Mutating a minibinder against a Moraxella winged helix-turn-helix protein

The starting design was an 84-residue minibinder with a helix near its N terminus and a series of strands after it. It had no well-defined position on its target, a winged helix-turn-helix domain-containing protein from Moraxella. All structures and binding changes here were computed rather than measured, and reflect how a model judged each variant's predicted interface.

Target sequence, possibly a single domain of the protein: MTQNQQILDYLMAGNTITPLEALERFGCFSLAARVYELKNTHGKPIQSKLIELPNGKRCAQYWLDRDYIAITSLKDQMGVNGVKSV

Starting binder sequence: SKVKDLSEEELEKLAREIAEKAAKEFEEAGMPPDKVEISVVNRVVKVTVSSPYTKFKIELGEDYIIQFNLDKDGDESTFVRELN

Computed backbone of the complex, before any changes:
């Protein structure tokens, strides 16, 4: 399973993701690069914001919109989307 | 294994492995890196991988991680994690 697919599956489950979580969970060193690929090559409408950490630093947080997840999951169950490749 | 338990040679190997994996992530995303830098000084590992649009930097000390990312949209994130 590709790193893109692992990240996409995690977001499709309704989770948010940060660079540290991507490193710890999937061995992804540049979450920003993977999100860029998912957005621009694979058309995934990933949202982002900067969150403030307890140490005063900021990091990106990414997620997929709830309505997108619901519609896409229904299409997958019905087989409308065909073969997925990310 | 924690950074404090690694030999200098093992730290250099770790730095190379991180650089290779990060660079591969950049390549697969269609953003081949134009800079890959590695250093191990005073047992601190530093790796930088950058393309015209994105940057990854990590600094690993014996009891901390500092990571920086710049995404294509210009958003920067930095975080620090203390290790025990």
């Amino acid at each position: 399973m590709t790193q893109n697919q692992q990240i996409l599956d995690y977001l499709m489950a309704g989770n948010t993701i940060t660079p540290l979580e991507a490193l710890e969970r999937f061995g992804c060193f540049s979450l920003a690069a993977r999100v860029y690929e998912l957005k621009n090559t694979h058309g995934k409408p990933i949202q982002s914001k900067l969150i403030e950490l307890p140490n005063g630093k900021r990091c990106a947080q990414y997620w997929l919109d709830r309505d997108y997840i619901a519609i896409t999951s229904l299409k997958d169950q019905m087989g409308v989307n065909g073969v997925k490749s990310v | 294994s924690k950074v404090k338990d690694l030999s200098e040679e093992e730290l250099e190997k770790l730095a190379r492995e991180i650089a290779e994996k990060a660079a591969k992530e950049f390549e697969e995303a269609g953003m081949p890196p134009d800079k890959v830098e590695i250093s191990v000084v005073n047992r601190v590992v530093k790796v930088t991988v950058s393309s015209p649009y994105t940057k990854f930097k990590i600094e690993l000390g014996e009891d901390y991680i500092i990571q920086f990312n710049l995404d294509k949209d210009g958003d920067e994130s930095t975080f620090v994690r203390e290790l025990n």

Each candidate was made from the incumbent, the best design so far, and compared with it. All mutations were in the binder.

1. The first candidate changed threonine into the helix and valine into a loop: glutamate 25 to threonine and lysine 72 to valine. Neither original residue had an identifiable partner on the target. The pair was predicted to leave binding about the same. The binder still could not be placed reliably, so the result said little about either position, and the starting design remained the incumbent.

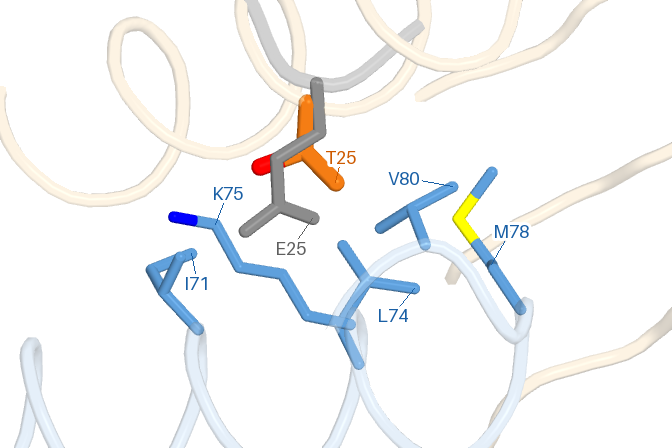
Glutamate 25 to threonine, with the old binder overlaid on the new pose, showing the old side chain in gray, the new in orange and target residues including Ile71, Leu74 and Met78 in blue. Dashes in these pictures mark polar contacts in a single prediction; the discussion ignores those that don't recur across predictions.

2. Phenylalanine 79 to isoleucine, in the fifth strand, replaced an aromatic residue whose contacts were likewise unknown. Predicted binding hardly moved. Trading one hydrophobic side chain for another left the placement unresolved, and the mutation was not kept.

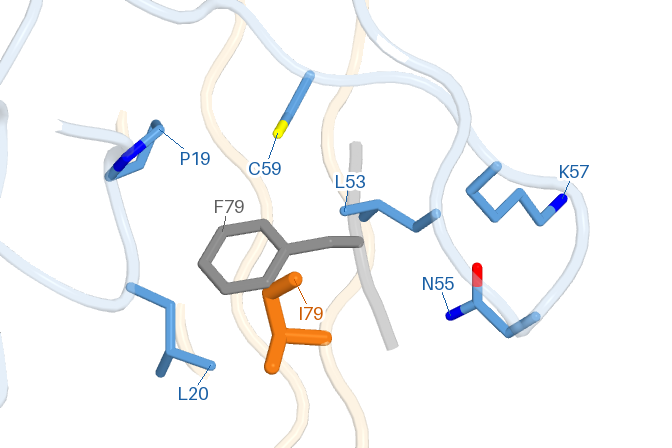
Phenylalanine 79 to isoleucine, with target residues including Leu20, Leu53 and Asn55.

3. Asparagine 69 to methionine replaced a polar residue in the fourth strand, again with no established partner. No appreciable change in binding was predicted. The longer, more hydrophobic side chain gave the binder no definite position, and the incumbent stood.

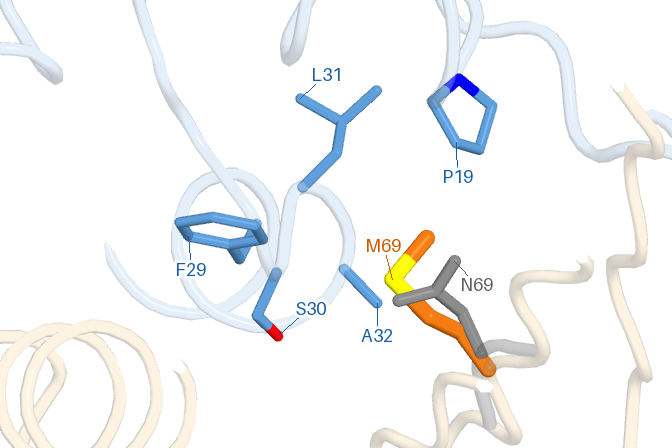
Asparagine 69 to methionine, with target residues including Pro19, Phe29 and Ser30.

4. Phenylalanine 79 to serine exchanged the fifth-strand ring, still without assigned contacts, for a small hydroxyl side chain. This was predicted to improve binding, and the candidate became the incumbent. The binder now had a defined pose, in which Ser79 hydrogen-bonded to the target's Asn55. Since isoleucine had made no difference, the position probably suited something small or polar better than a bulky hydrophobic group.

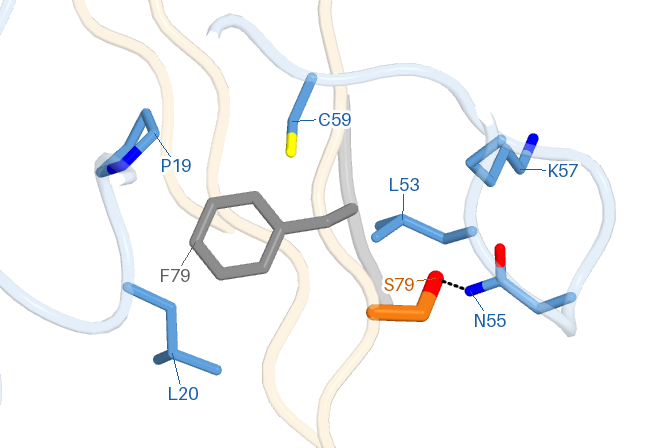
Phenylalanine 79 to serine, with target residues including Leu20, Asn55 and Lys57.

5. Threonine 54 to leucine, in a loop, came with valine 80 to threonine, in the fifth strand. Thr54 had grazed the target's Ala32 and Ala33, and Val80 had rested against its Leu20. Together they were predicted to improve binding greatly, and both were carried forward. Leu54 packed against the two alanines, whose small side chains plausibly left room for a larger hydrophobic partner, while Thr80 lightly touched the target's Leu20 and Asn55. The pose also shifted, bringing binder Lys72, Asp75 and Ser77 against target Tyr36, Leu50 and Cys59, respectively. Binder Glu25 lost a hydrogen bond to target Gln3, and binder Met31 left Ala33. Neither mutation could be credited alone.

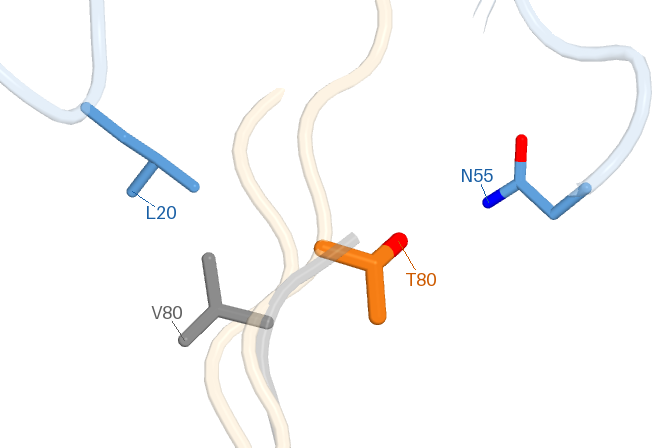
Valine 80 to threonine, with the target's Leu20 and Asn55.

6. Serine 77 to tyrosine enlarged a fifth-strand residue that had lain against the target's Cys59 and Ala60. Binding was predicted to stay much as it was, so serine remained. The tyrosine kept Ala60 and reached target Leu50, while the binder's Asp75 lost its contact with that leucine. Other contacts came and went, and the gains may simply have offset the losses.

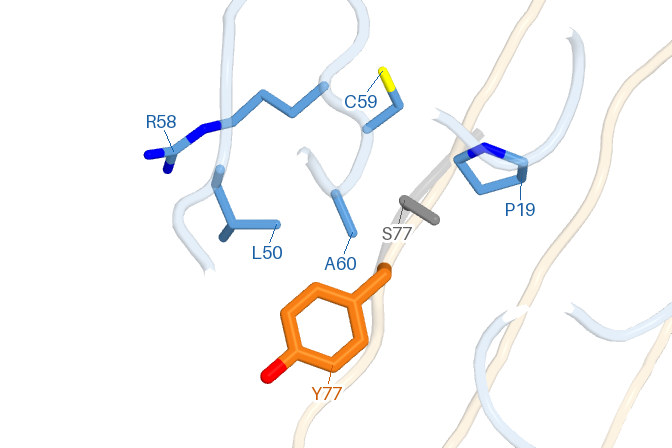
Serine 77 to tyrosine, with target residues including Leu50, Cys59 and Ala60.

7. Glutamate 25 to valine altered a helix residue that had packed against the target's Cys28, Phe29 and Arg34 and hydrogen-bonded to the backbone of Phe29 and Ser30. The mutation was predicted to impair binding and was dropped. The binder adopted a different pose, with Val25 against the target's Ala70, Ser73 and Leu74. A valine side chain cannot accept hydrogen bonds, so the original site had probably lost an anchor.

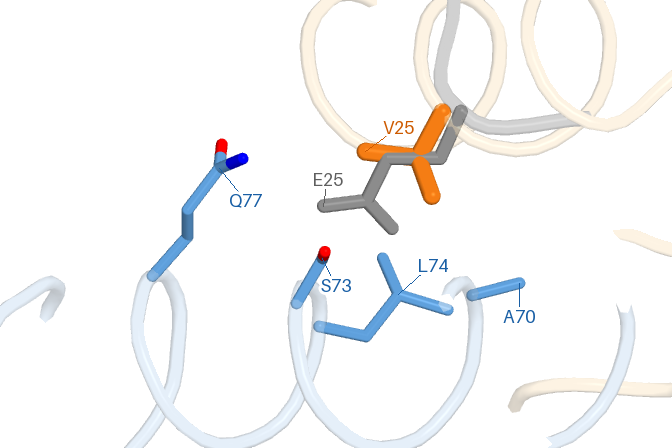
Glutamate 25 to valine, with the old binder overlaid on the new pose beside the target's Ala70, Ser73, Leu74 and Gln77.

8. Glutamate 25 to methionine was paired with alanine 29 to histidine, one helical turn away. Glu25 had held the target backbone at Phe29 and Ser30, and Ala29 had sat against target Ala33. This candidate was predicted to impair binding severely, and no reliable pose remained. Methionine offered length without a carboxylate, and histidine may have crowded a close approach between helices, but their effects could not be separated.

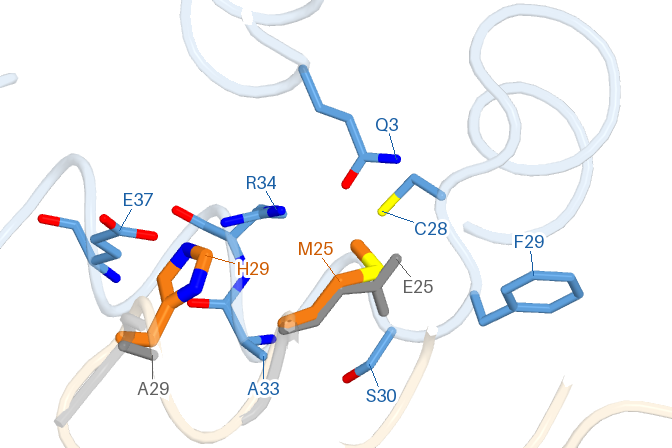
Glutamate 25 to methionine and alanine 29 to histidine, overlaid on the earlier pose, with target residues including Phe29, Ser30 and Ala33.

9. Isoleucine 18 to valine shortened a helix residue that had leaned on the target's Phe29. The prediction was for essentially unchanged binding, and the incumbent stayed. Valine still reached the aromatic ring, suggesting that either branched hydrophobic side chain could serve there, although some packing elsewhere rearranged.

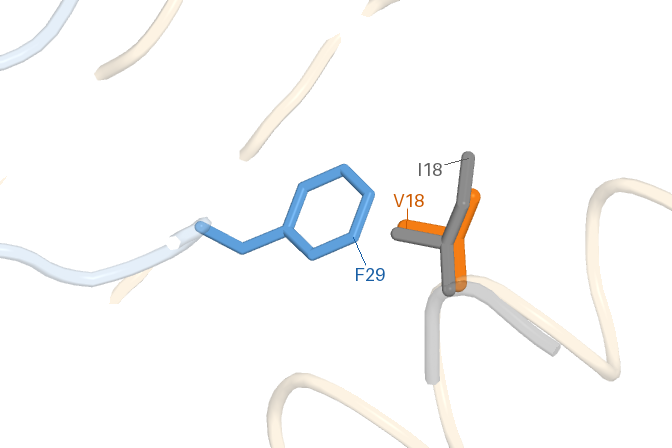
Isoleucine 18 to valine, with the target's Phe29.

10. Glutamate 25 to aspartate and aspartate 71 to glutamate changed the lengths of two acidic side chains. Glu25 had bonded to the target backbone at Phe29 and Ser30, and Asp71, in the fourth strand, to target Tyr62. The pair was predicted to impair binding greatly. The binder could no longer be placed with confidence. Because charge was conserved, reach and geometry probably mattered at one or both positions.

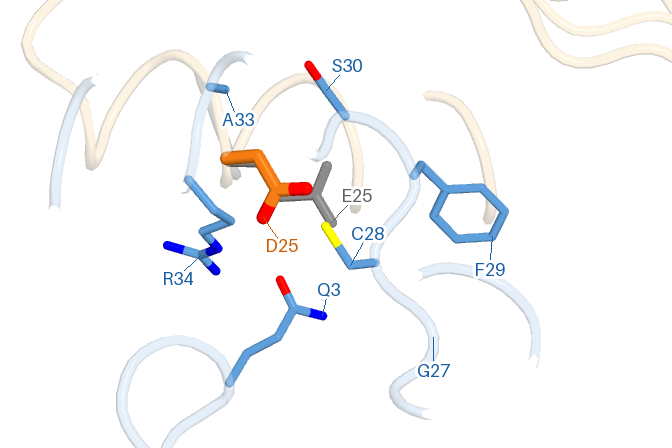
Glutamate 25 to aspartate, overlaid on the earlier pose, with target residues including Cys28, Phe29 and Ser30.

11. Glutamate 28 to arginine reversed the charge of a helix residue that had formed a salt bridge with the target's Arg34. On its own, it was predicted to impair binding sharply. Arg28 found a salt bridge with target Glu37 and a hydrogen bond to the backbone of target Val86, but it also lay against the positively charged Arg34. Turning that attraction into repulsion apparently cost more than the new contacts supplied.

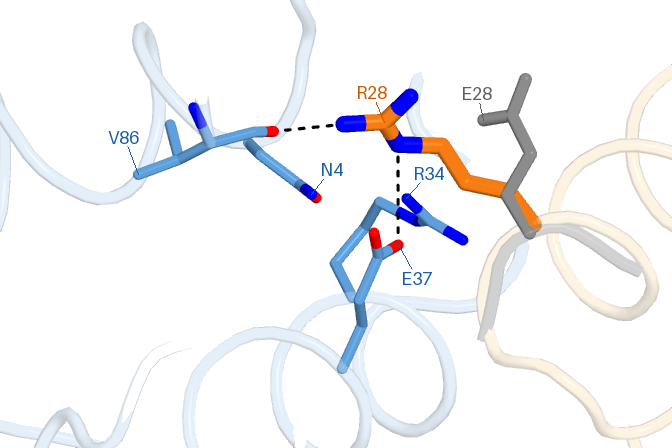
Glutamate 28 to arginine, with the target's Asn4, Arg34, Glu37 and Val86.

12. Alanine 29 to threonine accompanied lysine 72 to asparagine. The original residues had packed against the target's Ala33 and Tyr36, respectively. A large impairment of binding was predicted. Yet both contacts survived, and Thr29 also reached target Glu37, so the contacts did not explain the result. Threonine generally suits a helix less well than alanine, which was one possible contribution.

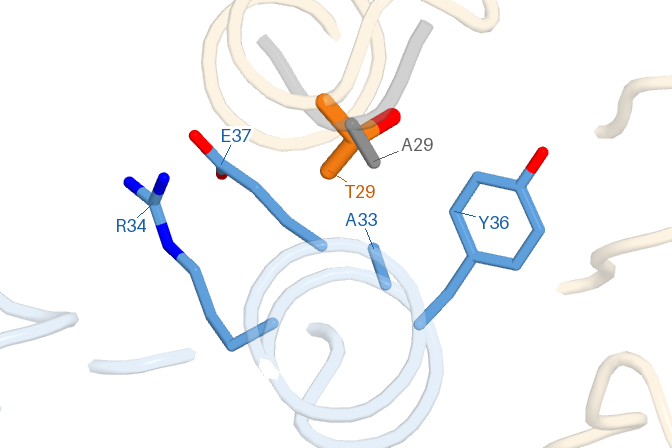
Alanine 29 to threonine, with the target's Ala33, Arg34, Tyr36 and Glu37.

13. Glutamate 25 to leucine put a hydrophobic side chain where the carboxylate had met the backbone of the target's Phe29 and Ser30. It was predicted to impair binding severely, and the binder lost its defined position. Together with the valine result, this single mutation suggested that nonpolar packing could not replace glutamate's hydrogen bonds. Threonine had probably looked harmless earlier because the starting design had no settled interface to lose.

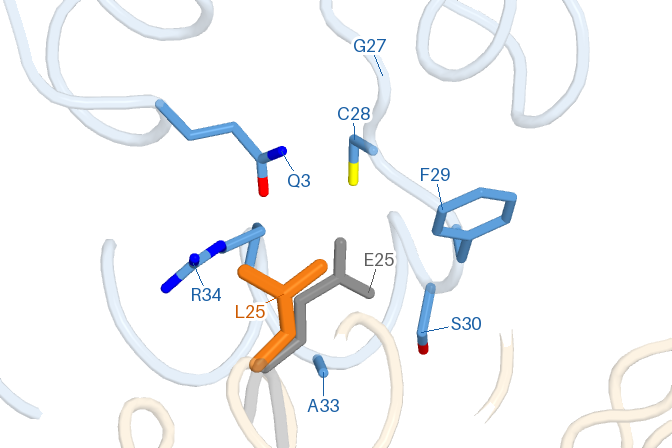
Glutamate 25 to leucine, overlaid on the earlier pose, with target residues including Phe29, Ser30 and Arg34.

14. Glutamate 76 to phenylalanine changed a fifth-strand residue that had only brushed the target's Leu50 and Arg58. Predicted binding was about the same, and the mutation was set aside. The ring made just a glancing contact with Leu50. Neighboring side chains in a strand point to opposite faces, and this one probably pointed mostly away from the target.

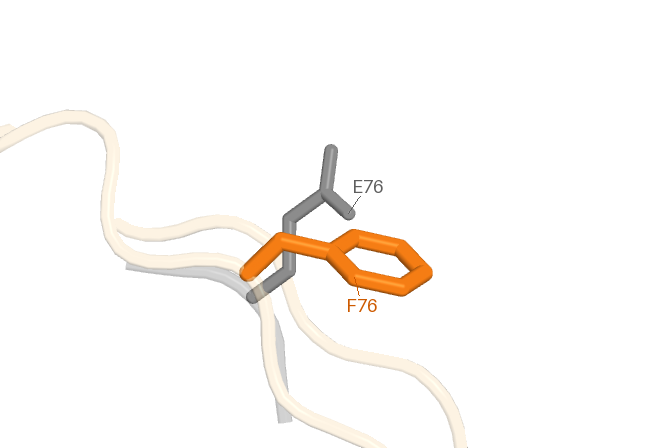
Glutamate 76 to phenylalanine, with no target residue near enough to be drawn.

15. Asparagine 69 to tryptophan was combined with serine 77 to asparagine. Asn69 had lightly touched the target's Pro19, Phe29, Ser30 and Leu31, while Ser77 had packed against its Cys59 and Ala60. The combination was predicted to impair binding. Trp69 lay against target Pro19, Ala32 and Ala60, and Asn77 moved to target Leu50, while binder Lys72 and Asp75 lost their packing. The large indole may have displaced its neighbors, though the two mutations were not tested separately.

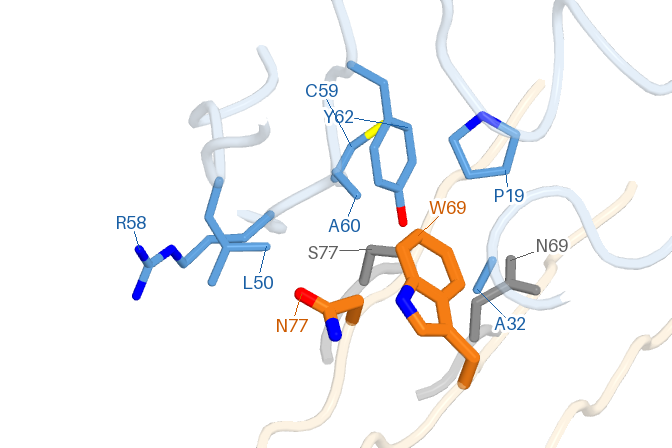
Serine 77 to asparagine and asparagine 69 to tryptophan, with target residues including Pro19, Leu50 and Ala60.

16. Aspartate 75 to asparagine removed the charge from a fifth-strand residue that had rested on the target's Leu50. This was predicted to improve binding greatly, making the candidate the new incumbent. Asn75 kept Leu50, packed against target Ala60 and hydrogen-bonded to target Ser48. Nearby, binder Asp71 settled against target Ala32 and binder Asp73 formed a salt bridge with target Lys39, although Ser77 lost its packing on Ala60. A neutral amide costs less to bury beside hydrophobic groups than a carboxylate and can also donate hydrogen bonds, which likely explained the gain.

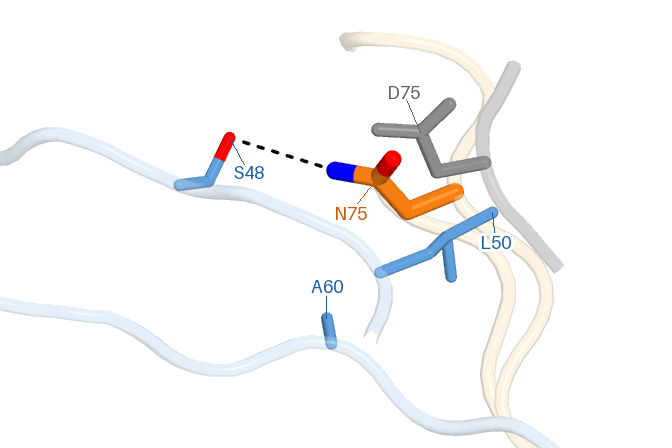
Aspartate 75 to asparagine, with the target's Ser48, Leu50 and Ala60.

17. Phenylalanine 26 to leucine and alanine 29 to leucine both lay in the helix. Phe26 had contacted the target's Ser30 and Ala33, and Ala29 had shared Ala33. The pair was predicted to impair binding heavily, leaving no dependable pose. Removing the ring may have left a gap, or enlarging the alanine may have pushed the helices apart.

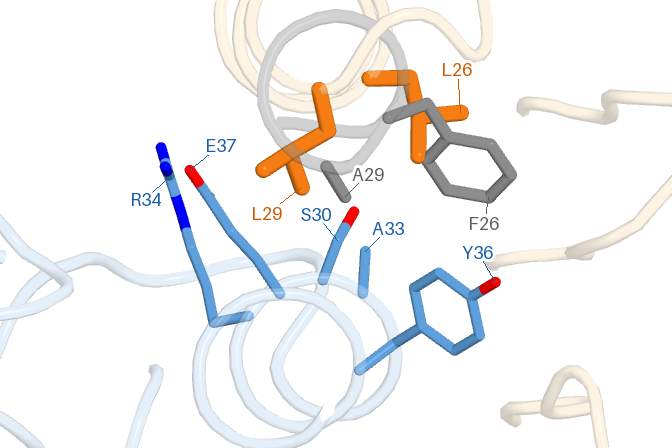
Alanine 29 to leucine and phenylalanine 26 to leucine, overlaid on the earlier pose, with target residues including Ser30 and Ala33.

18. Glutamate 28 to isoleucine came with leucine 70 to aspartate, in the fourth strand. Glu28 had paired with the target's Arg34, and Leu70 had skimmed its Ala32. These mutations were predicted to impair binding greatly. Ile28 only grazed target Arg34 and Glu37, and Asp70 made no consistent target contact. The lost salt bridge was a plausible cause, but a charge in place of leucine might also have disturbed the binder's own fold.

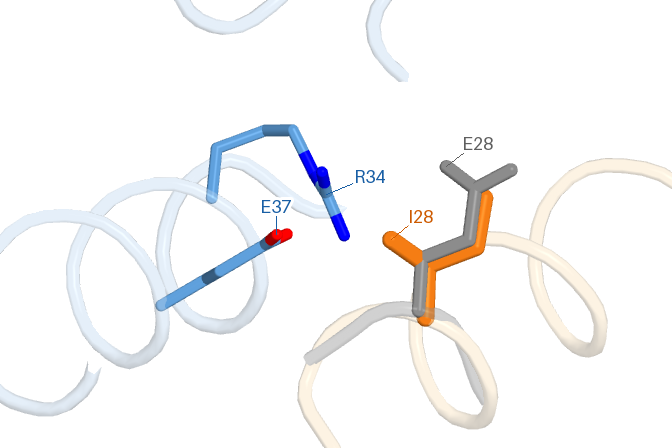
Glutamate 28 to isoleucine, with the target's Arg34 and Glu37.

19. Alanine 22 to isoleucine was joined by glutamate 28 to aspartate, both in the helix. Ala22 had scarcely reached the target's Phe29, and Glu28 had bridged to its Arg34. The candidate was predicted to impair binding severely, even though Ile22 packed against Phe29 and Asp28 kept the salt bridge. Elsewhere, binder Glu25 lost its packing on Arg34, and binder Asp71 lost target Ala32 and Tyr62. Accommodating a bulkier residue or a shorter acid may have strained the wider interface.

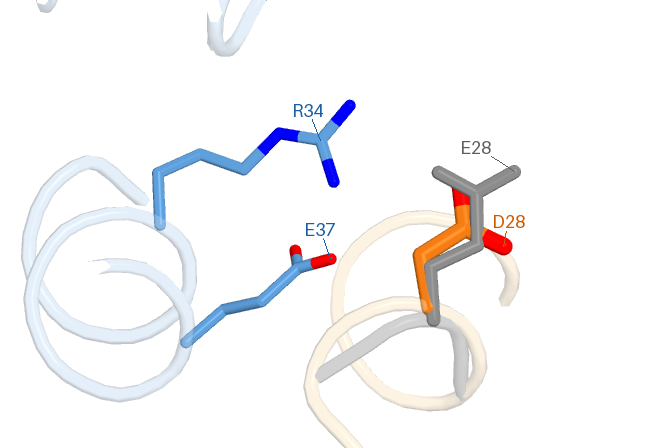
Glutamate 28 to aspartate, with the target's Arg34 and Glu37.

The best design overall was candidate 16, which carried phenylalanine 79 to serine, threonine 54 to leucine, valine 80 to threonine and aspartate 75 to asparagine. It was predicted to bind far better than the start, with a confidently modelled interface.

Final binder sequence: SKVKDLSEEELEKLAREIAEKAAKEFEEAGMPPDKVEISVVNRVVKVTVSSPYLKFKIELGEDYIIQFNLDKDGNESTSTRELN

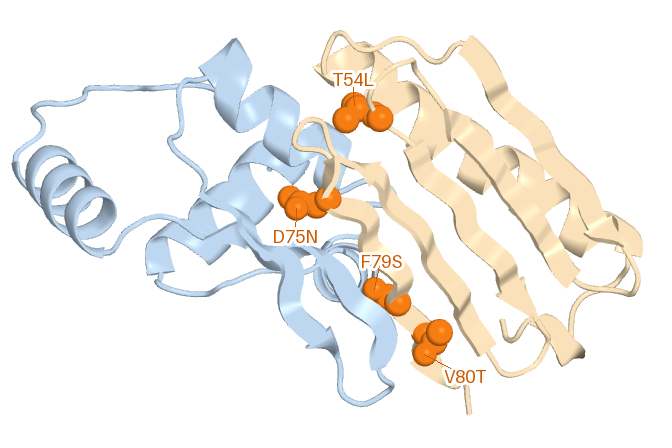
The final complex, with the target in pale blue, the binder in pale orange and side chains that differ from the start as orange spheres.

Against this target, the predictions favored a binder helix with two precisely placed glutamates: Glu25 bonding to the target backbone at Phe29 and Ser30, and Glu28 pairing with target Arg34. Hydrophobic packing surrounded them. Binder Ile18, Lys21 and Phe56 covered target Phe29, binder Phe26 and the small Ala29 met target Ala33, and Leu54 lay across target Ala32 and Ala33.

Along the binder's strands and the adjoining loop, the predictions favored mostly compact polar residues. The clearest cases were a neutral amide at position 75, facing target Ser48 and Leu50, and serine at 79. In the final model Ser79 rested on target Leu20, and Thr80 supplied the hydrogen bond to Asn55. Binder Ser77 and Thr78 bonded to the target backbone at Ala60 and Arg58, and Asp71 to the target's Tyr62. Binder Asp73 and Arg81, neither of them mutated, formed salt bridges with target Lys39 and Glu24.

The predictions disfavored hydrophobic replacements for Glu25 and a positive charge facing target Arg34. Shortening either glutamate or enlarging Ala29 also fared poorly, although only ever alongside a second mutation. Aromatic bulk at binder positions 76 and 77 brought no predicted benefit, so matching each site's charge, reach and hydrogen bonding appeared to matter more than adding contact surface.